The target is a VOC family protein from Bacteroidota.

Target sequence: MKLRVARHTTDLGKIKAFYIDILGFELLGSFEAHDGYDGIFIGLPGKDWHLEFTVSADAPVHKPDEDDLLVLYPDGIGEYDDLIGRSSKANVPEVVAKNPYWQTNGRIFADPDGFGVCIVKPV

Starting minibinder sequence: SERLRERLAGMSPRELFDVALEAARNDPEAIREYNREVRENAFSYTPEERHRMLVEKAAELVERAQ

This is the structural model for those sequences.
């Protein structure tokens, strides 16, 4: 089984800046003017998951709350430190976890649409 | 105060986050407001403007706690 997480957004450039330039994801594909949508696919090569972001003429209706997370599990402390370091260098704002589990197990950063991205520290 | 903001301006994003969290530790509403403002505004700014926003939010929470 493969997983795609598809989200509507307003600015593919901001999405690339966060997920590709800061988090180190790769652009896996893109399309323009496909039935009124432009989009990108981002993720990591060889993984059975990826993200899709699309823009269209109508604005997204986002209602994420503090419990709506993408949770990333780095493969080791080196990848964790790299992600944290790039996020810090770009001054990506950290947010306070609502669920106490994430206060001790990870750090949560806001993405361009206000969704939380939790980066878990490897054991 | 301007002295507080000058001190905070020399801090990293994580240090500013820790200041904000400590200042609002007994004020869940202030934490929710902080999270909302950060989430709504983070990518409206350049990295330098983002740091100034983080300084201001941390300073507001410190002053609110006094």
């Amino acid at each position: 089984m493969k997983l795609r997480v598809a989200r509507h957004t307003t600015d593919l450039g901001k999405i690339k800046a966060f997920y590709i330039d800061i988090l180190g994801f790769e652009l896996l594909g893109s399309f323009e003017a496909h039935d009124g949508y432009d989009g990108i696919f981002i993720g990591l090569p060889g993984k059975d998951w990826h993200l899709e972001f699309t823009v269209s003429a109508d604005a997204p209706v986002h209602k994420p709350d503090e419990d709506d997370l993408l949770v990333l599990y780095p493969d080791g402390i080196g990848e964790y430190d790299d992600l944290i370091g790039r996020s810090s260098k770009a001054n990506v704002p950290e947010v306070v976890a609502k669920n106490p589990y994430w206060q001790t197990n990870g750090r949560i950063f806001a993405d361009p649409d206000g969704f939380g991205v939790c980066i878990v520290k490897p054991v | 105060s301007e002295r507080l903001r000058e001190r905070l301006a020399g801090m990293s994003p994580r240090e500013l986050f820790d200041v904000a969290l400590e200042a609002a530790r007994n004020d869940p509403e202030a934490i929710r407001e902080y999270n909302r403002e950060v989430r709504e505004n983070a990518f409206s700014y350049t990295p330098e403007e983002r740091h100034r926003m983080l300084v201001e939010k941390a300073a507001e929470l410190v002053e609110r706690a006094q």

Every structure and every effect on binding described here is a computer prediction, not a measurement.

## Round 1: F43H and R50E

Q: In the starting design, our first baseline, F43 in helix 3 rests against the target's F18, V92, D111 and P112. R50 in helix 4 lies along the target's N91 and P93 and hydrogen-bonds to the backbone of A90. What do F43H and R50E do together?

A: Predicted binding is reduced, and the baseline stays. The variant cannot be placed reliably on the target. A more polar ring may suit the greasy patch less well, and glutamate cannot donate arginine's hydrogen bond, but the two effects cannot be separated.

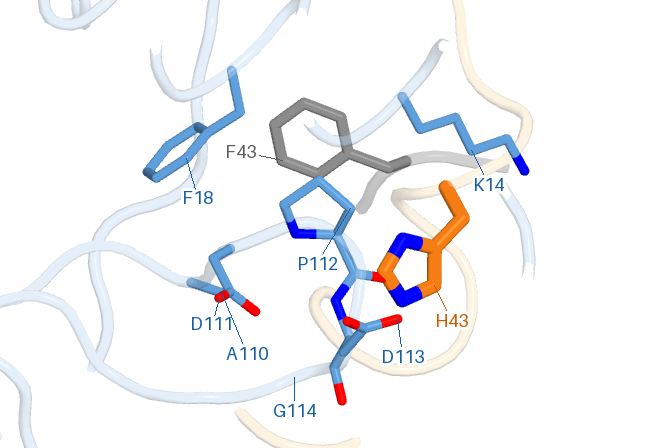
F43H, with the variant laid onto the earlier pose, showing the old side chain in gray, the new one in orange and target residues including F18, D111 and P112 in blue. Only one of the repeated predictions is pictured each time, with dashes for its possible hydrogen bonds; some don't hold up in repeat predictions, and the text doesn't count them.

## Round 2: M53F

Q: The binder's M53, in helix 4, has no lasting contact with the target. Does M53F matter?

A: Predicted binding is improved, and M53F joins the baseline. F53 makes no lasting contact either, although the binder's P13 now reaches the target's S88. The ring might adjust how the binder's helices pack, but the contacts offer no direct explanation.

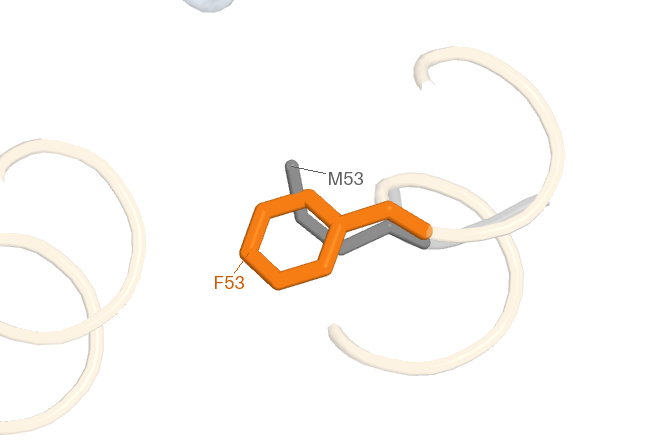
M53F, with no target residue near enough to be drawn.

## Round 3: R14V

Q: In helix 2, the binder's R14 forms a salt bridge with the target's E94 and lies against R107, despite their like charges. What happens with R14V?

A: This is a much poorer predicted binder, with no dependable bound pose, so R14 stays. Valine is short, uncharged and less comfortable in a helix. The position probably benefits from arginine's reach, its charge or both.

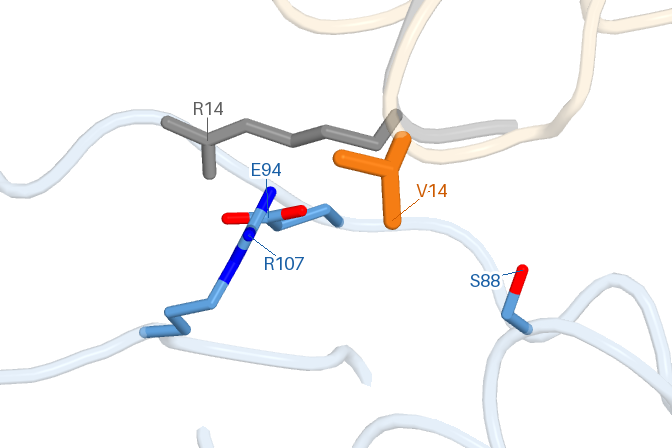
R14V beside the target's S88, E94 and R107.

## Round 4: P13Y

Q: The binder's P13, also in helix 2, sits against the target's S88 and N91. How does P13Y fare?

A: The replacement reduces predicted binding and is dropped. Y13 touches N91 but not S88. Other contacts shift too: the binder's R14 stops packing against the target's E94, while its Y34 reaches V96. A large ring may be hard to fit here without displacing the binder.

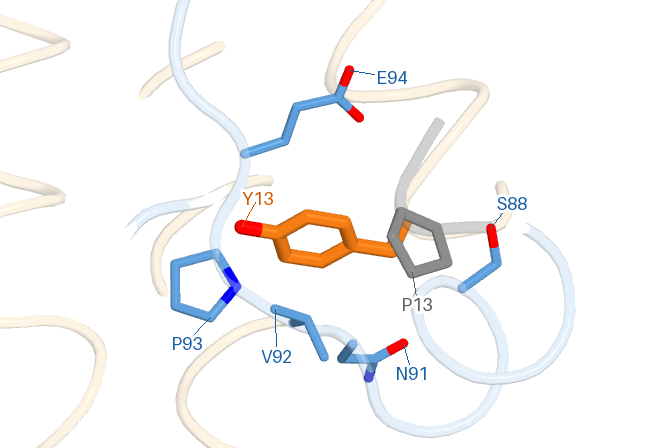
P13Y with the target's S88 and N91 through E94.

## Round 5: F43D and P47V

Q: The binder's F43 covers the target's F18, V92 and P112, while P47 in helix 4 touches A90 and makes a backbone hydrogen bond to N91. What follows from F43D with P47V?

A: Predicted binding is sharply reduced, no trustworthy pose emerges, and neither replacement is kept. Aspartate would put a negative charge on a largely nonpolar patch near the target's D111. Losing proline could also alter the start of helix 4, so either may be responsible.

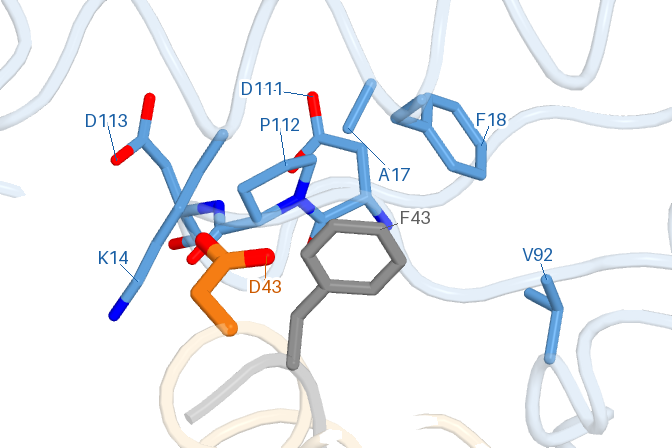
F43D, with the variant laid onto the earlier pose, near the target's F18, V92, D111 and P112.

## Round 6: F17L

Q: The binder's F17, in helix 2, lies across the target's loop residues E94, V95 and V96. What is the effect of F17L?

A: The variant is a poorer predicted binder, and F17 remains. Leucine still meets E94 and V95 but loses V96. Both side chains are hydrophobic, so the likely difference is that the broad ring covers more of the loop.

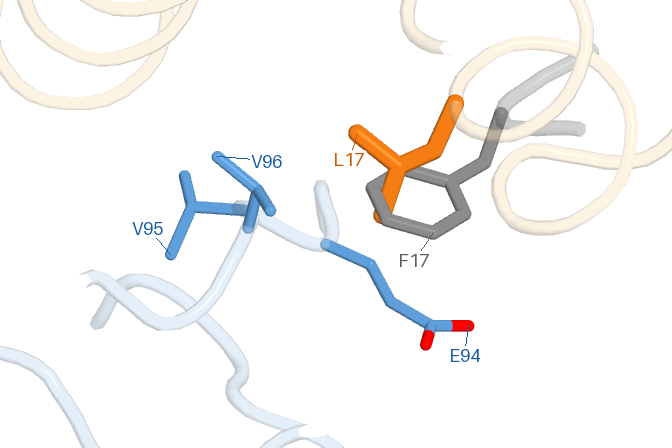
F17L against the target's E94, V95 and V96.

## Round 7: P13A

Q: The binder's P13 contacts the target's S88 and N91. What does P13A do?

A: Predicted binding is essentially unchanged, and the baseline stays as it is. Alanine keeps N91 and lets go of S88. Proline's ring seems dispensable, at least when something small takes its place.

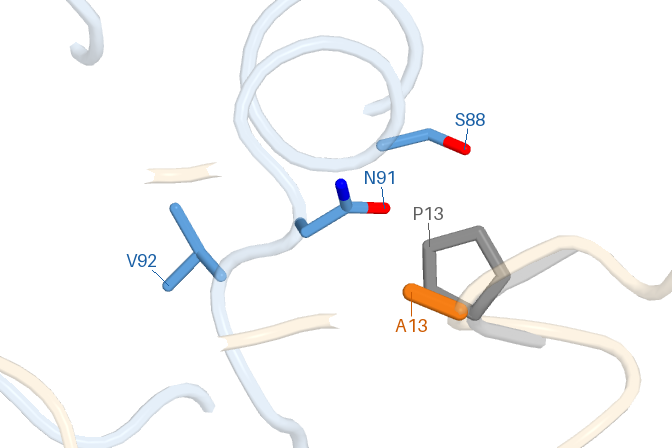
P13A near the target's S88, N91 and V92.

## Round 8: P13A and F43Y

Q: With the binder's P13 on the target's S88 and N91, and its F43 on F18, V92 and P112, how does P13A combine with F43Y?

A: Predicted binding is greatly improved, and both replacements enter the baseline. Y43 packs against the target's P93, A110, D111 and P112, hydrogen-bonds to the backbone of A110 and makes a backbone hydrogen bond with K14. A13 touches both S88 and N91.

Helix 2 also finds new partners. The binder's R14 leaves the target's E94 for I84 and S88, and the binder's D18 forms a salt bridge with the target's R107. Since P13A alone was neutral, tyrosine is the likelier driver, perhaps because its hydroxyl anchors the ring to the target's strand. The two could still be cooperating.

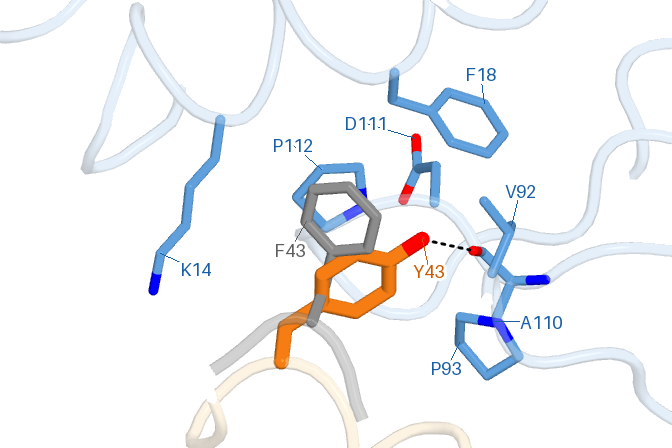
F43Y among target residues including K14, P93, A110, D111 and P112.

## Round 9: N35V and L54Y

Q: The binder's N35, in helix 3, hydrogen-bonds to the target's E66 and the backbone of V96, and packs against V95 and V96. L54 in helix 4 only grazes N91. What comes of N35V with L54Y?

A: The pair gives a far poorer predicted binder with no reliable pose, and is set aside. Valine's side chain cannot form asparagine's hydrogen bonds, which is a plausible cause, though the bulkier Y54 could also interfere.

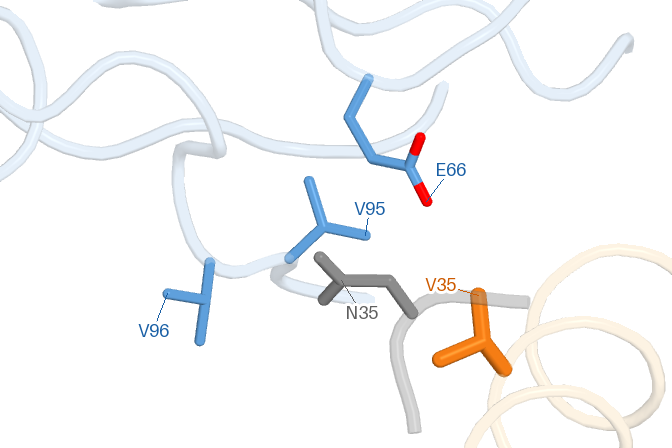
N35V next to the target's E66, V95 and V96.

## Round 10: V38M and Y43F

Q: In helix 3, the binder's V38 rests on the target's P93 and V95, and Y43 is bonded to the backbone of A110, between P93 and P112. What happens with V38M and Y43F?

A: Predicted binding is reduced, so the baseline holds. M38 keeps valine's partners. F43 loses P93 and the A110 bond, and settles toward the target's F18, I22 and V92. That fits a useful role for the tyrosine hydroxyl, although methionine's share is unknown.

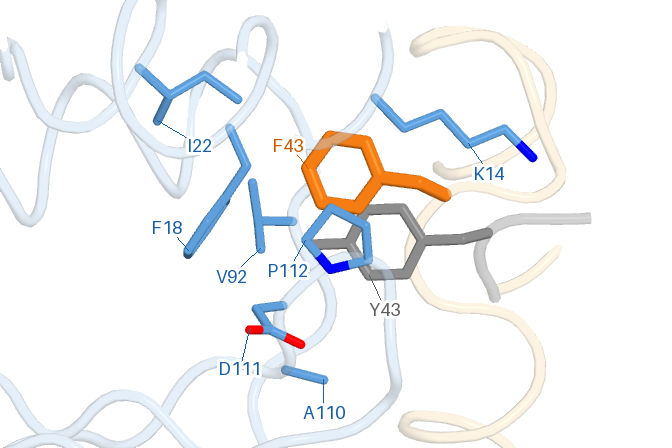
Y43F with target residues including F18, I22, V92 and A110.

## Round 11: R50N

Q: The binder's R50 hydrogen-bonds to the backbones of the target's A90 and N91 and packs against N91 and P93. How does R50N compare?

A: Predicted binding is strongly reduced, and R50 is retained. Asparagine holds on to N91 but loses A90 and P93, and the binder's A13 and R14 come away from the target's S88. Polarity alone appears insufficient: arginine is long enough to lie along the loop while donating several hydrogen bonds.

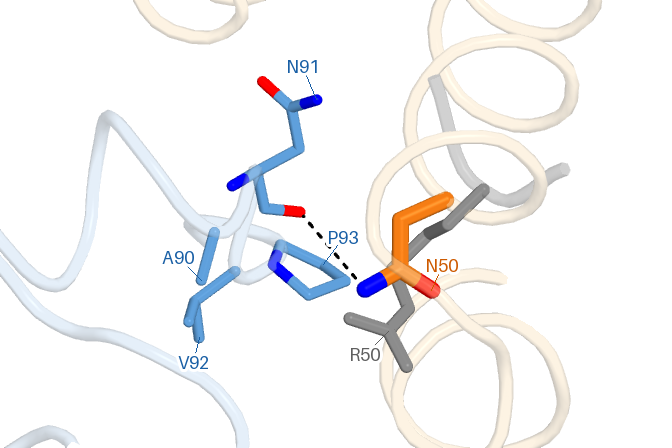
R50N beside the target's A90, N91, V92 and P93.

## Round 12: A13E and N35Y

Q: The binder's A13 touches the target's S88 and N91, and its N35 links E66 with the backbone of V96. What do A13E and N35Y bring?

A: The result is a much poorer predicted binder whose pose is uncertain, and neither replacement goes forward. Both put larger side chains where compact ones sat close to the target. Crowding is a reasonable guess, but it cannot be pinned on either position.

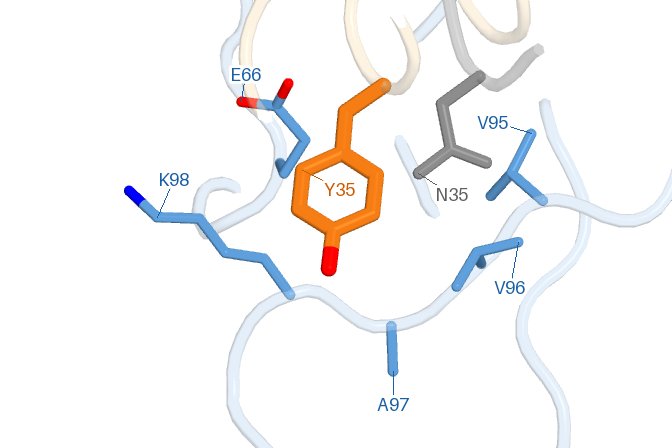
N35Y near the target's E66 and V95 through K98.

## Round 13: F17L and N35E

Q: The binder's F17 spans the target's E94 to V96, and its N35 hydrogen-bonds to both E66 and the V96 backbone. How do F17L and N35E fare together?

A: Predicted binding is greatly reduced, leaving the baseline in place. L17 again misses V96. E35 keeps the V96 backbone bond but loses the bond to E66, whose negative charge may repel it. F17L caused a smaller setback on an earlier baseline, which suggests that N35E adds to the cost.

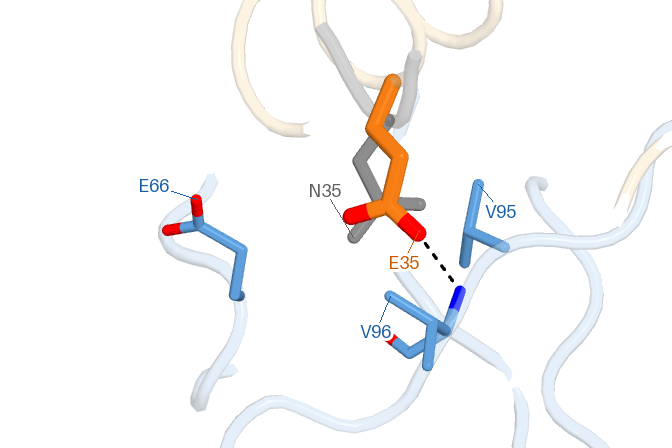
N35E with the target's E66, V95 and V96.

## Round 14: H51Y

Q: The binder's H51, in helix 4, leans on the target's N91. Does H51Y make a difference?

A: Predicted binding is about the same, and H51 stays. Tyrosine leans on N91 too. Elsewhere, the binder's Y34 gains a hydrogen bond to the backbone of the target's E94, while the binder's A13 loses N91. Either ring seems adequate for this modest contact.

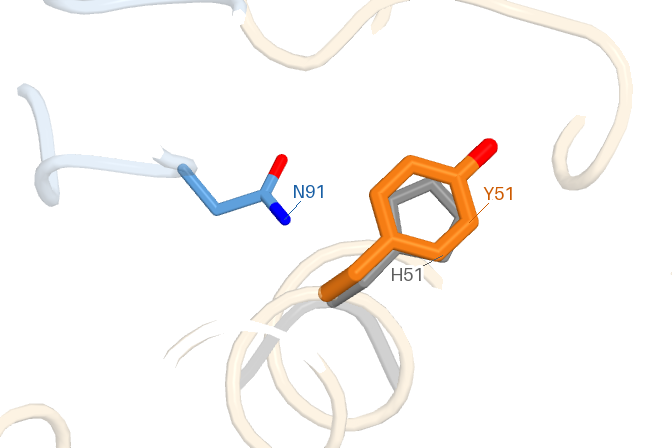
H51Y against the target's N91.

## Round 15: Y43H

Q: The binder's Y43 packs against the target's P93, A110, D111 and P112 and hydrogen-bonds to the A110 backbone. What does Y43H do?

A: It makes a far poorer predicted binder, and tyrosine is kept. Histidine still bonds to A110, but it loses its packing on P93 and A110 and touches the target's F18 instead. The binder's A13 and R14 also leave the target's S88. The hydrogen bond alone is apparently not enough, and tyrosine's length and larger ring probably matter too.

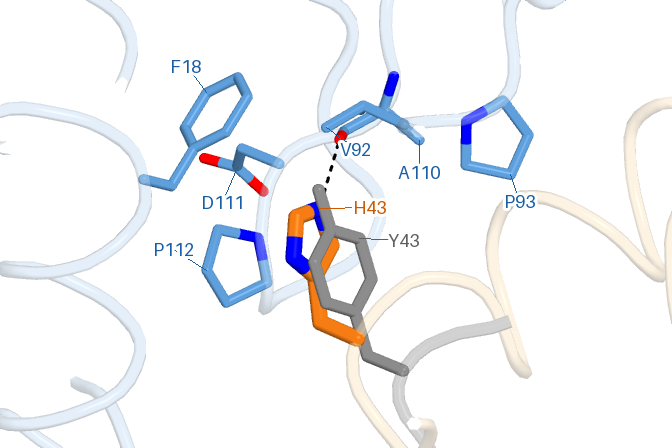
Y43H among target residues including F18, P93, A110 and P112.

## Round 16: R39F

Q: In helix 3, the binder's R39 hydrogen-bonds to the backbones of the target's P64 and G114 and packs against those residues and V95. What is the effect of R39F?

A: Predicted binding is markedly reduced, so R39 remains. Phenylalanine finds plenty to touch, including the target's V95, A110 and G114 through G116, but both hydrogen bonds vanish. So does the salt bridge from the binder's D18 to the target's R107. Added nonpolar contact seems a poor exchange for satisfying the target's backbone carbonyls.

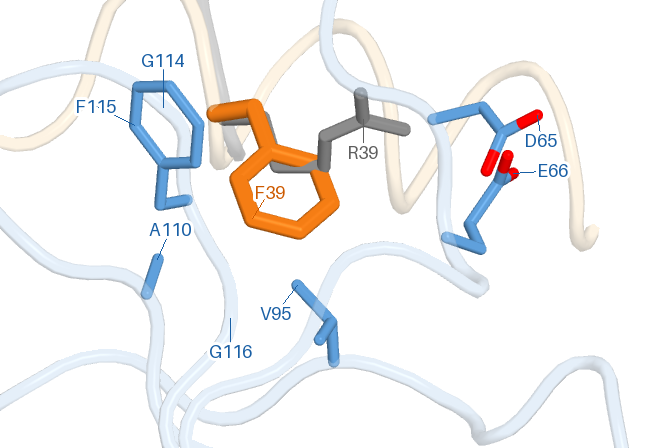
R39F near target residues including V95, A110, G114, F115 and G116.

## Round 17: A13H

Q: The binder's A13 fits against the target's S88 and N91. How does A13H fare?

A: Predicted binding is much reduced, and alanine stays. Like tyrosine earlier, histidine touches N91 but not S88. The binder's R14 loses the target's I84 and S88, and the binder's D18 loses its salt bridge to R107. A ring here probably pushes helix 2 out of position.

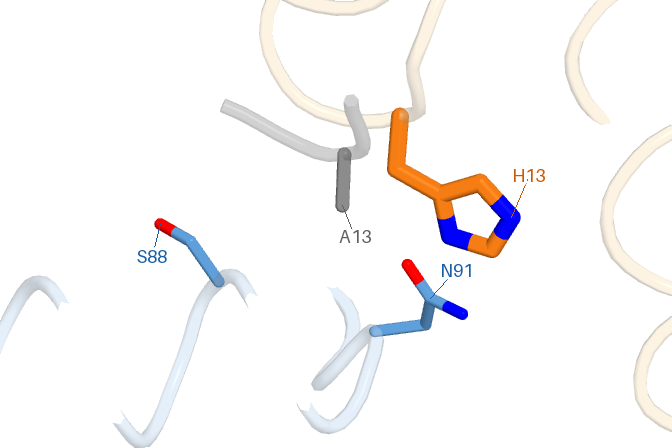
A13H beside the target's S88 and N91.

## The design and its lessons

The best design is the baseline from round 8. It carries P13A, F43Y and M53F and is a far better predicted binder than the starting design.

Final sequence: SERLRERLAGMSARELFDVALEAARNDPEAIREYNREVRENAYSYTPEERHRFLVEKAAELVERAQ

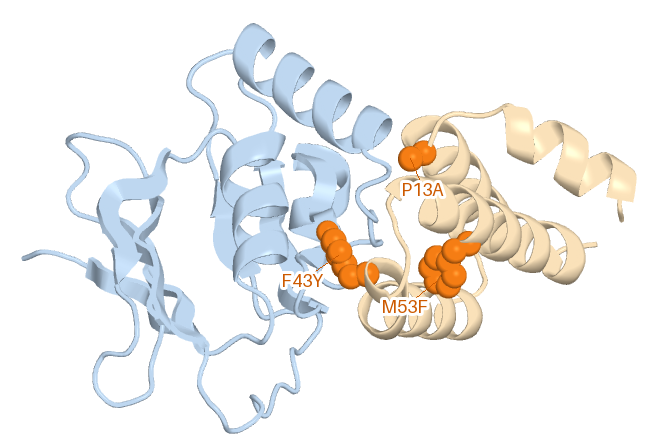
The whole final complex, with the target in pale blue, the binder in pale orange and the side chains that differ from the start as orange spheres.

The predictions favor a binder that covers the target's loop from N91 to V96 with nonpolar side chains and secures the surrounding backbone with hydrogen bonds. Binder residues F17, L21, I31, V38 and A42 supply that cover, and at 17 phenylalanine does better than leucine. At binder position 43, tyrosine is preferred, combining ring packing with a bond to the target's A110.

Arginine is favored at binder positions 39 and 50, where it reaches the target's backbone at P64 and G114, and at A90 and N91. It also beats valine at 14. Asparagine looks well suited to 35, between the target's E66 and V96, though it was only ever replaced alongside another residue. Binder position 13 does best with something small, 51 accepts histidine or tyrosine, and phenylalanine helps at 53 without steady contact with the target.

The predictions argue against rings as large as histidine or tyrosine at 13, histidine at 43, and trading the arginines for short or nonpolar side chains. More tentatively, they discourage negative charge at 35 or 43, next to the target's own acidic residues.